# A minibinder against a STAS/SEC14 domain-containing protein

The target, a STAS/SEC14 domain-containing protein from Paracoccaceae: MPVTYDIDKTDHLVTARYSGNVTLDEIAAMFSAYVEDPDFRTDRPHLADLSGVTGTDIGFAETYTLFSMFLRSYAQPDHQLRIAIHALDPATFGIARIFQNLAESSDAIDVELFDTPDAARNWALSRNLASTAPPHG

The starting binder, 75 residues long: GRLRASAERYDAALDFLREELEHRAPLMSPELRRVFVRVYRRIADRDLRELPGIGDPEERRRVARRLRAFRRRVQ

Co-folded model of the target and the binder:
């Protein structure tokens, strides 16, 4: 399967892995499967790992469709969902940049791009760690 | 950390965005095209702000010229 997801309930993270030639329909199918998963949560940050992508025909219109699907599922008045994208290839970087800038027009989704999966994971998880005391100062 | 700036990455991203502008944008509905123009202008502005991360001044200037030319075409 070119697009798969894995839920880590312990770390409160869902990782989507993309490989091979990726189409809009495949991403939409993975997202629909996650939304129907018994462990689905609207407040669980995402790691999107695009490092395995070797081809795609996704451009702006397809990215806009994906963003709209995410917004419909995740928009909450009190929560900004983090989506960390690991993308190295120029085409996947361009797509990720479009998605990031679409998200900037909304308060619901915060998108950042990373060179490594570890950096992406660390950023995505940084909002999951709530302090039990307010910061001094 | 975050994605590092490099002239090669910006050149490749610009090639992708220009292809979209020239070949895909004319097929868009008027409503979608307005969003397209807004987003692509914001990408160009963001990339221009990130250019100081490119160490080589000659490469930085070259990429900046490409980004400004692209931004003018999107407007």
């Amino acid at each position: 399967m070119p697009v798969t997801y894995d839920i880590d309930k312990t770390d409160h993270l869902v990782t989507a892995r993309y490989s091979g030639n990726v189409t809009l329909d495949e991403i939409a199918a993975m997202f629909s499967a996650y939304v129907e998963d018994p462990d689905f949560r609207t407040d669980r940050p995402h790691l999107a790992d695009l490092s395995g992508v070797t081809g795609t025909d996704i451009g702006f219109a397809e990215t806009y469709t994906l963003f709209s699907m995410f917004l419909r599922s995740y928009a909450q008045p009190d929560h900004q969902l983090r989506i960390a994208i690991h993308a190295l290839d120029p085409a996947t970087f361009g797509i990720a940049r479009i998605f990031q800038n679409l998200a900037e027009s909304s308060d619901a989704i915060d998108v950042e791009l990373f060179d490594t999966p570890d950096a992406a994971r660390n950023w995505a998880l940084s909002r999951n760690l709530a302090s039990t005391a307010p910061p001094h100062g | 950390g975050r994605l590092r700036a490099s002239a090669e990455r910006y050149d490749a991203a610009l090639d992708f965005l220009r292809e979209e502008l020239e070949h895909r944008a004319p097929l868009m509905s008027p409503e979608l095209r307005r969003v397209f123009v807004r987003v692509y202008r914001r990408i160009a502005d963001r990339d221009l702000r990130e250019l100081p991360g490119i160490g080589d001044p000659e490469e930085r200037r070259r990429v900046a010229r490409r980004l400004r030319a692209f931004r003018r075409r999107v407007q």

The site was largely helical. Target Phe60, Ala61 and Tyr64 formed a nonpolar patch against the binder's second helix, while target Pro90, Phe93, Gly94, Ile95 and Ile98 met its first helix. The binder's N-terminal loop ran along target residues Glu112 to Asp115, and the later turns of its second helix faced a polar edge that included target Arg97, Asn101 and Glu104.

All structures and binding outcomes described here were computed, not measured. Each step made substitutions in the best design so far, called the parent.

## 1. Arg4Gly

Arg4Gly was expected to leave the strength of the complex essentially unchanged. This loop residue hydrogen-bonded to target Asp115 through its backbone, and glycine preserved that bond, suggesting that the side chain contributed little. The parent was retained.

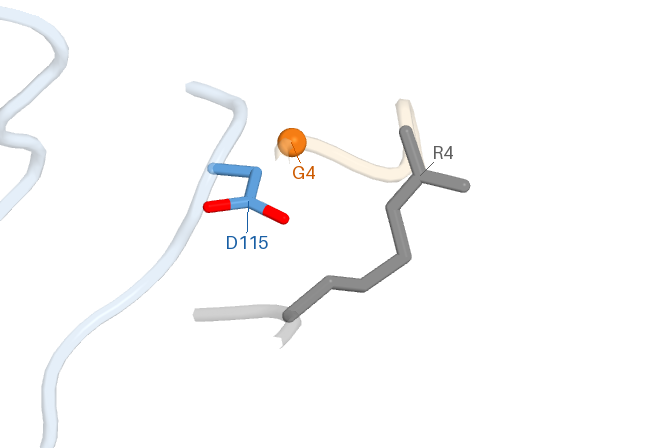
Arg4Gly near target Asp115, with the old binder overlaid on the new pose; the old side chain is gray, the new residue orange and the target blue. The close-ups each come from a single predicted structure, whose polar contacts are dashed; the description keeps to bonds found in a majority of the models.

## 2. Leu3Phe and Leu32Glu

Relative to the parent, Leu3Phe with Leu32Glu made the predicted interaction weaker. In the binder's loop, Phe3 still touched target Phe93, Leu113 and Phe114 but lost the backbone hydrogen bond to Leu113. In the second helix, Leu32 had rested against target Phe60, Ala61 and Tyr64, whereas glutamate, a poor match for a nonpolar surface, only grazed Phe60. Either loss could have mattered, and both substitutions were discarded.

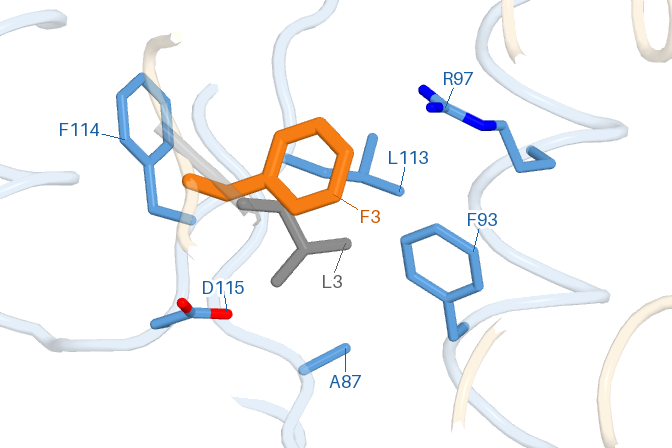
Leu3Phe among target Phe93, Leu113, Phe114 and Asp115.

## 3. Leu32Phe and Phe36Ala

With Leu32Phe and Phe36Ala, predicted binding moved sharply upward. Both second-helix positions kept their partners: Phe32 covered target Phe60, Ala61 and Tyr64, and Ala36 still met Phe60. Binder Val39 and Arg42 gained contact with target Asn101, although binder Val35 left the patch and Arg24 lost its salt bridge to target Glu62. Moving the aromatic ring by one helical turn may have seated the helix better, but neither substitution was tested alone. The pair became part of the parent.

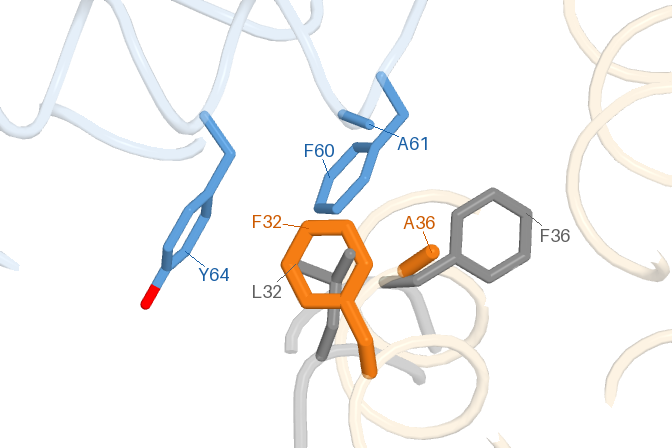
Leu32Phe and Phe36Ala against target Phe60, Ala61 and Tyr64.

## 4. Arg2Pro and Phe70Leu

Arg2Pro with Phe70Leu was expected to weaken the complex. Binder position 2 exchanged contact with target Phe114 for Glu112, while position 70, in the third helix, had no lasting target contact before or after. Proline may have constrained the loop, or leucine may have disturbed the binder's own packing. Neither was kept.

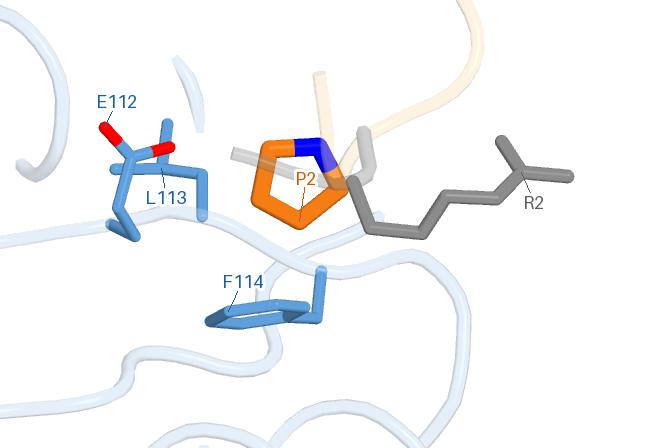
Arg2Pro beside target Glu112, Leu113 and Phe114.

## 5. Tyr40Phe

Compared with the parent, Tyr40Phe made the modelled interaction stronger. This second-helix ring lay against target Phe60 in both forms, and binder Phe16 gained contact with target Gly59. Removing the hydroxyl probably suited the nonpolar surroundings, since burying an unpaired polar group is costly. Phe40 was carried forward.

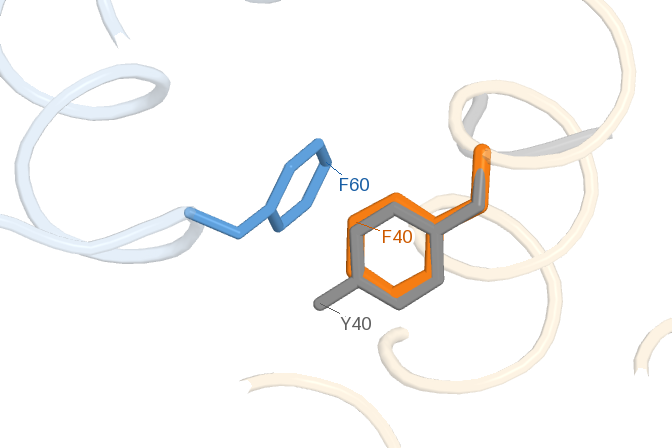
Tyr40Phe next to target Phe60.

## 6. Arg42Asn

With Arg42Asn, predicted binding moved in neither direction. From the second helix, arginine had touched and hydrogen-bonded to target Asn101, which the shorter asparagine scarcely reached. That bond therefore seemed dispensable. The parent kept Arg42.

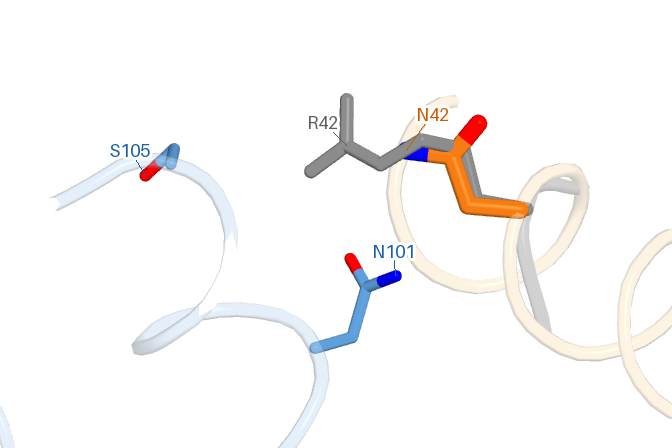
Arg42Asn near target Asn101 and Ser105.

## 7. Glu20Val and Arg46Asn

Glu20Val with Arg46Asn was expected to weaken the complex greatly. In the first helix, valine could not replace Glu20's hydrogen bond to the backbone of target Phe60. In the second, asparagine gave up Arg46's salt bridge to target Glu104 and hydrogen bond to Gln100. Binder Leu3 also lost its backbone bond to target Leu113. These polar losses plausibly acted together, and the pair was rejected.

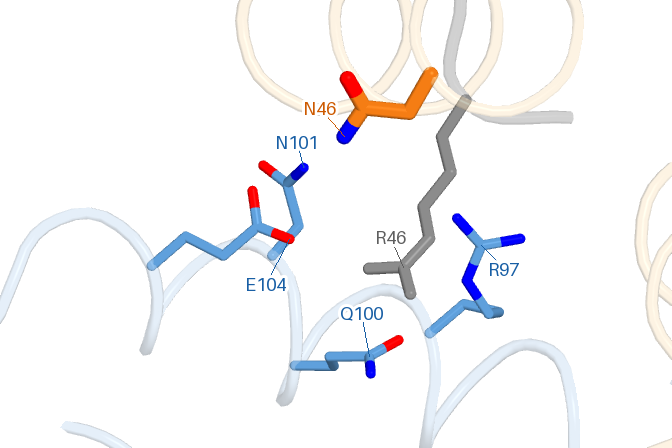
Arg46Asn facing target Arg97, Gln100, Asn101 and Glu104.

## 8. Phe16Leu and Glu20Gln

Relative to the parent, Phe16Leu with Glu20Gln made the computed interaction stronger. In the first helix, Leu16 retained contact with target Gly94 and Ile95 but no longer reached Gly59 or Ile98. Binder Gln20 preserved the hydrogen bond to the backbone of target Phe60, and binder Arg9 gained contact with target Pro90. The smaller leucine may have let the helix settle more comfortably. Both substitutions were adopted.

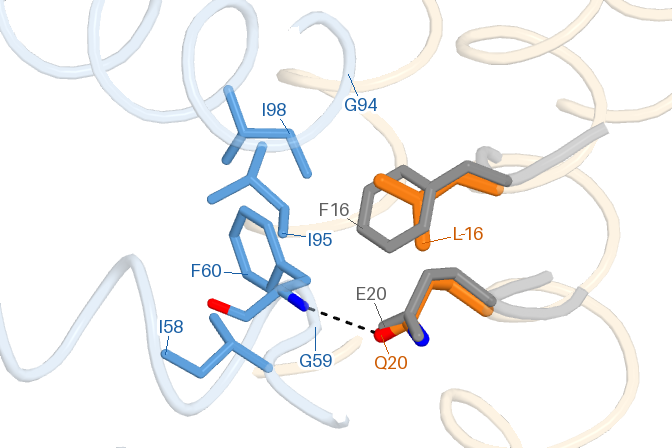
Phe16Leu and Glu20Gln with target Gly59, Phe60, Gly94, Ile95 and Ile98.

## 9. Val39Leu and Ile43Asn

For Val39Leu with Ile43Asn, predicted binding stayed level. In the second helix, Leu39 added target Ile98 and Leu102 to its neighbours. Binder Asn43 lost isoleucine's packing against target Arg97 and Ile98 but hydrogen-bonded to Asn101. Gains and losses may have cancelled, and the parent stood.

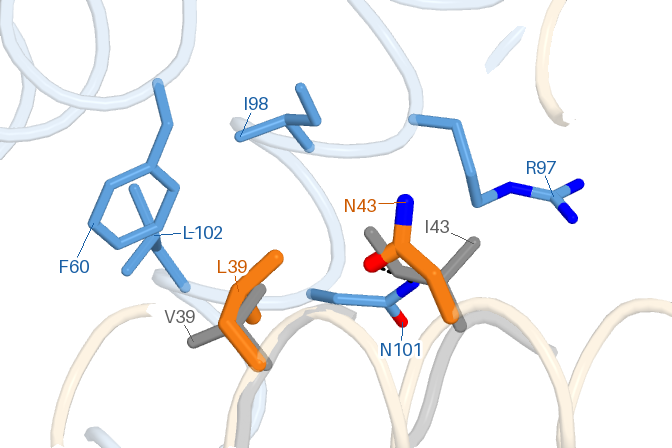
Val39Leu and Ile43Asn with target Phe60, Arg97, Ile98, Asn101 and Leu102.

## 10. Ile43Tyr and Arg46Ser

Ile43Tyr with Arg46Ser was expected to give a much weaker complex. Binder Tyr43 met the same target residues as isoleucine, while Ser46 traded the salt bridge to target Glu104 for a hydrogen bond to Arg97. The missing charge pair echoed step 7, although tyrosine's bulk could also have been responsible. The pair was dropped.

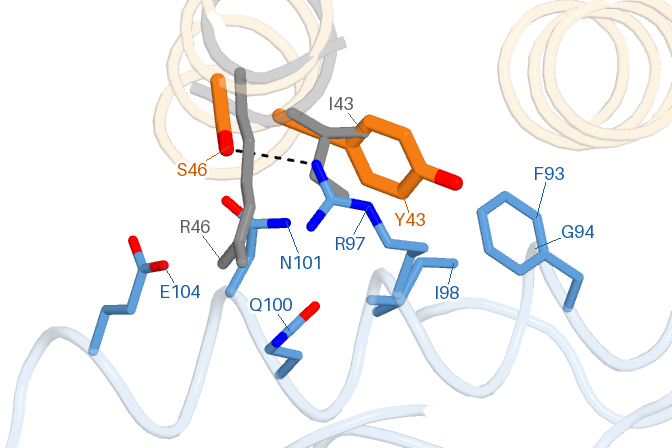
Ile43Tyr and Arg46Ser near target Arg97, Ile98, Asn101 and Glu104.

## 11. Arg4His and Arg9Leu

Against the parent, Arg4His with Arg9Leu made the predicted interaction neither stronger nor weaker. Both arginines had formed salt bridges with target Asp115, and these disappeared. Leu9, in the first helix, spread across target Leu88 and Asp89 as well as Pro90 and Phe93, perhaps compensating through packing. The arginines were retained.

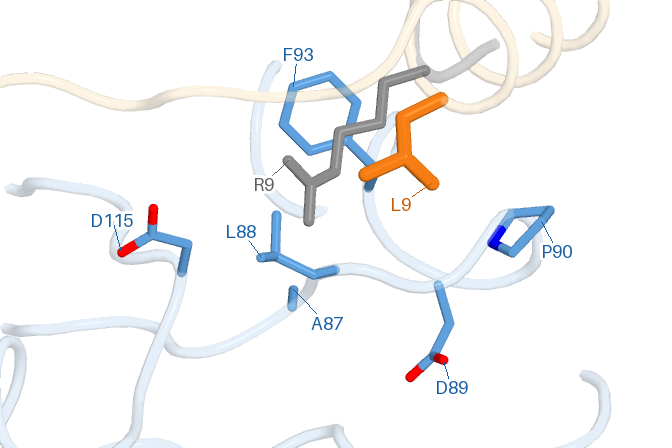
Arg9Leu among target Leu88, Asp89, Pro90, Phe93 and Asp115.

## 12. Leu3Ile and Ala44Val

With Leu3Ile and Ala44Val, modelled binding showed no clear shift. Isoleucine, similar to leucine in size and character, preserved the loop's packing and its backbone bond to target Leu113. Position 44, in the second helix, made no persistent target contact in either form. The parent was unchanged.

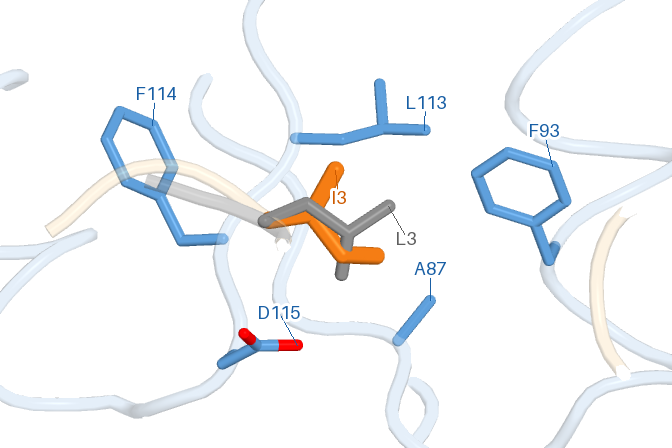
Leu3Ile among target Phe93, Leu113, Phe114 and Asp115.

## 13. Arg42Gly

Arg42Gly was expected to weaken the complex substantially. Contact with target Asn101 nearly vanished, but that had happened without penalty in step 6, so it did not explain the result. More probably, flexible glycine destabilized the second helix. Distant contacts shifted too, with binder Glu8 and Arg9 leaving target Pro90. The substitution was rejected.

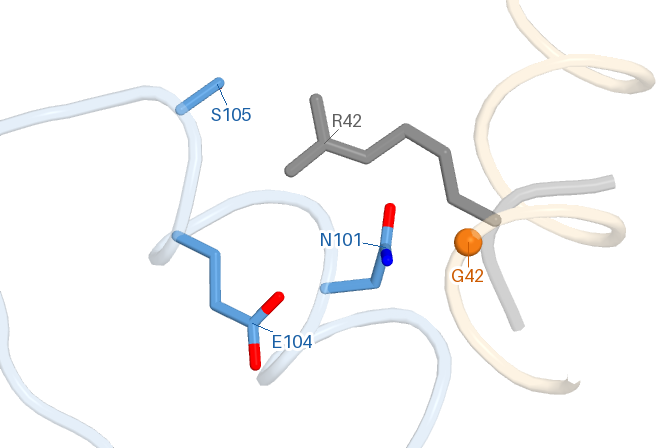
Arg42Gly near target Asn101, Glu104 and Ser105.

## 14. Gly1Asn and Gln20Glu

Relative to the parent, Gly1Asn with Gln20Glu left the computed interaction about as strong. The binder's first residue remained marginal to the site, and Glu20 hydrogen-bonded to the backbone of target Phe60 just as glutamine had. Charge at position 20 thus seemed unimportant, hinting that the gain in step 8 owed more to Leu16. The parent was kept.

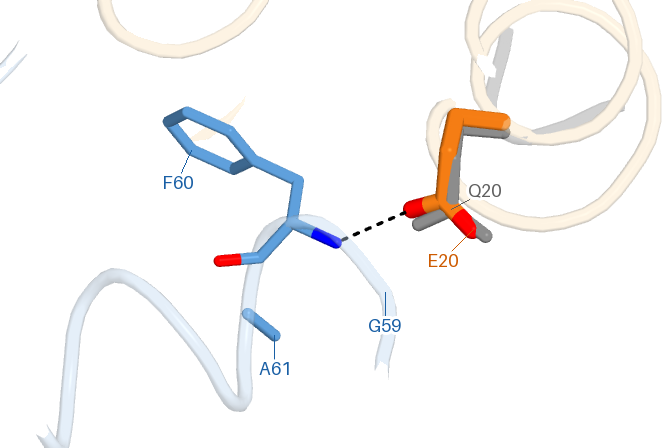
Gln20Glu beside target Gly59, Phe60 and Ala61.

## 15. Arg42Tyr and Glu50Asp

With Arg42Tyr and Glu50Asp, predicted binding moved steeply downward. In the second helix, Tyr42 only brushed target Asn101, and binder Val39 lost contact with it. Binder Asp50 maintained the salt bridge to target Arg97 despite its shorter reach. These modest changes did not account for so large a decline. Neither substitution was adopted.

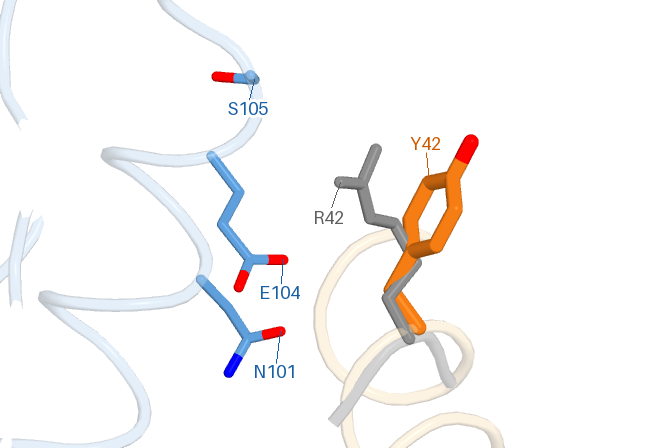
Arg42Tyr near target Asn101, Glu104 and Ser105.

## 16. Tyr10Ala and Phe32Trp

Tyr10Ala with Phe32Trp was expected to weaken the complex markedly. Alanine removed a first-helix contact with target Phe93, and neighbouring binder Arg9 lost its salt bridge to target Asp115. Tryptophan, perhaps too large for the patch, held target Tyr64 but lost Phe60 and Ala61. With two regions affected, the cause could not be isolated. The pair was discarded.

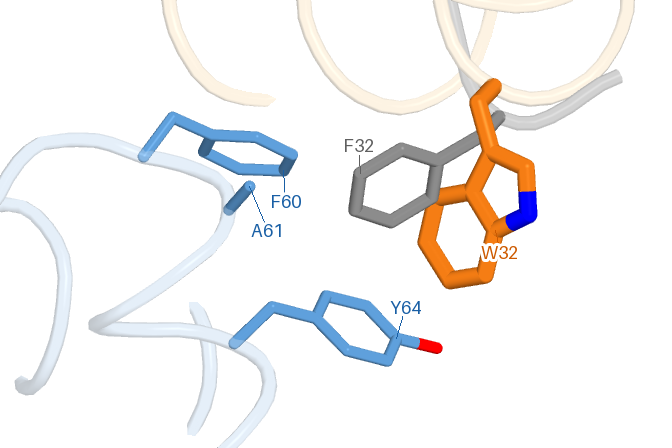
Phe32Trp with target Phe60, Ala61 and Tyr64.

## 17. Phe32His and Arg42His

Compared with the parent, Phe32His with Arg42His made the predicted interaction weaker. Binder His32 kept only target Tyr64 of phenylalanine's partners, and binder His42 hardly reached target Asn101. A smaller, more polar ring probably suited the nonpolar patch less well, though position 42 may have contributed. The parent was retained.

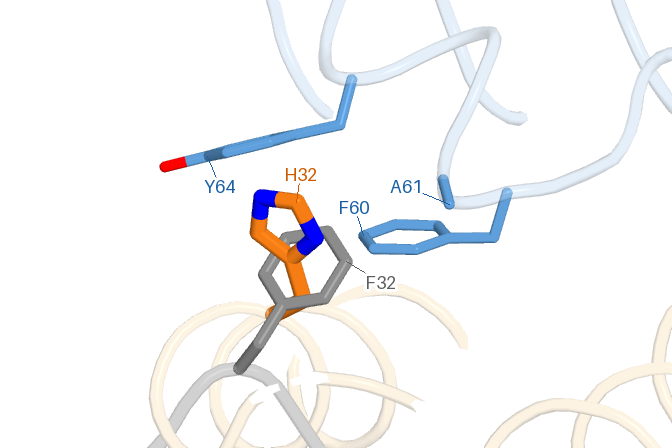
Phe32His with target Phe60, Ala61 and Tyr64.

## The final design and the target's preferences

The best design emerged at step 8 and carried Phe16Leu, Glu20Gln, Leu32Phe, Phe36Ala and Tyr40Phe. Its interface was modelled with confidence, and its predicted binding was far better than that of the starting binder.

The final sequence: GRLRASAERYDAALDLLREQLEHRAPLMSPEFRRVAVRVFRRIADRDLRELPGIGDPEERRRVARRLRAFRRRVQ

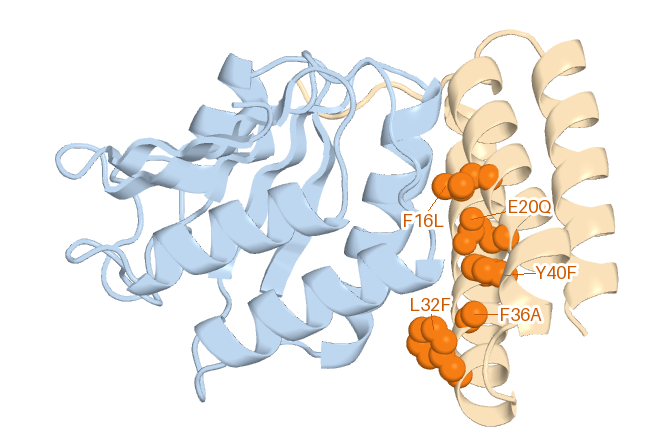
The final complex, with the target pale blue, the binder pale orange and side chains that differ from the start as orange spheres.

The predictions favored nonpolar side chains of well-matched size. Around target Phe60 and Tyr64, this meant binder Phe32 paired with a small Ala36, and phenylalanine over tyrosine at position 40. Leucine at binder position 16, introduced alongside Gln20, suited target Gly94 and Ile95. At binder position 3, leucine or isoleucine served equally, each preserving the backbone bond to target Leu113.

Among polar contacts, the favored designs had glutamine or glutamate at position 20 to bond with the backbone of target Phe60. They also paired binder Arg46 with target Glu104, and binder Asp47 and Glu50 with target Arg97. The salt bridges to target Asp115 appeared replaceable when nearby packing increased.

The predictions argued most directly against glycine at binder position 42, where asparagine was tolerated. They also disfavored designs with glutamate, histidine or tryptophan at position 32, valine at 20, an aromatic ring at 42 or a short neutral side chain at 46, although each of these was tested only alongside another substitution.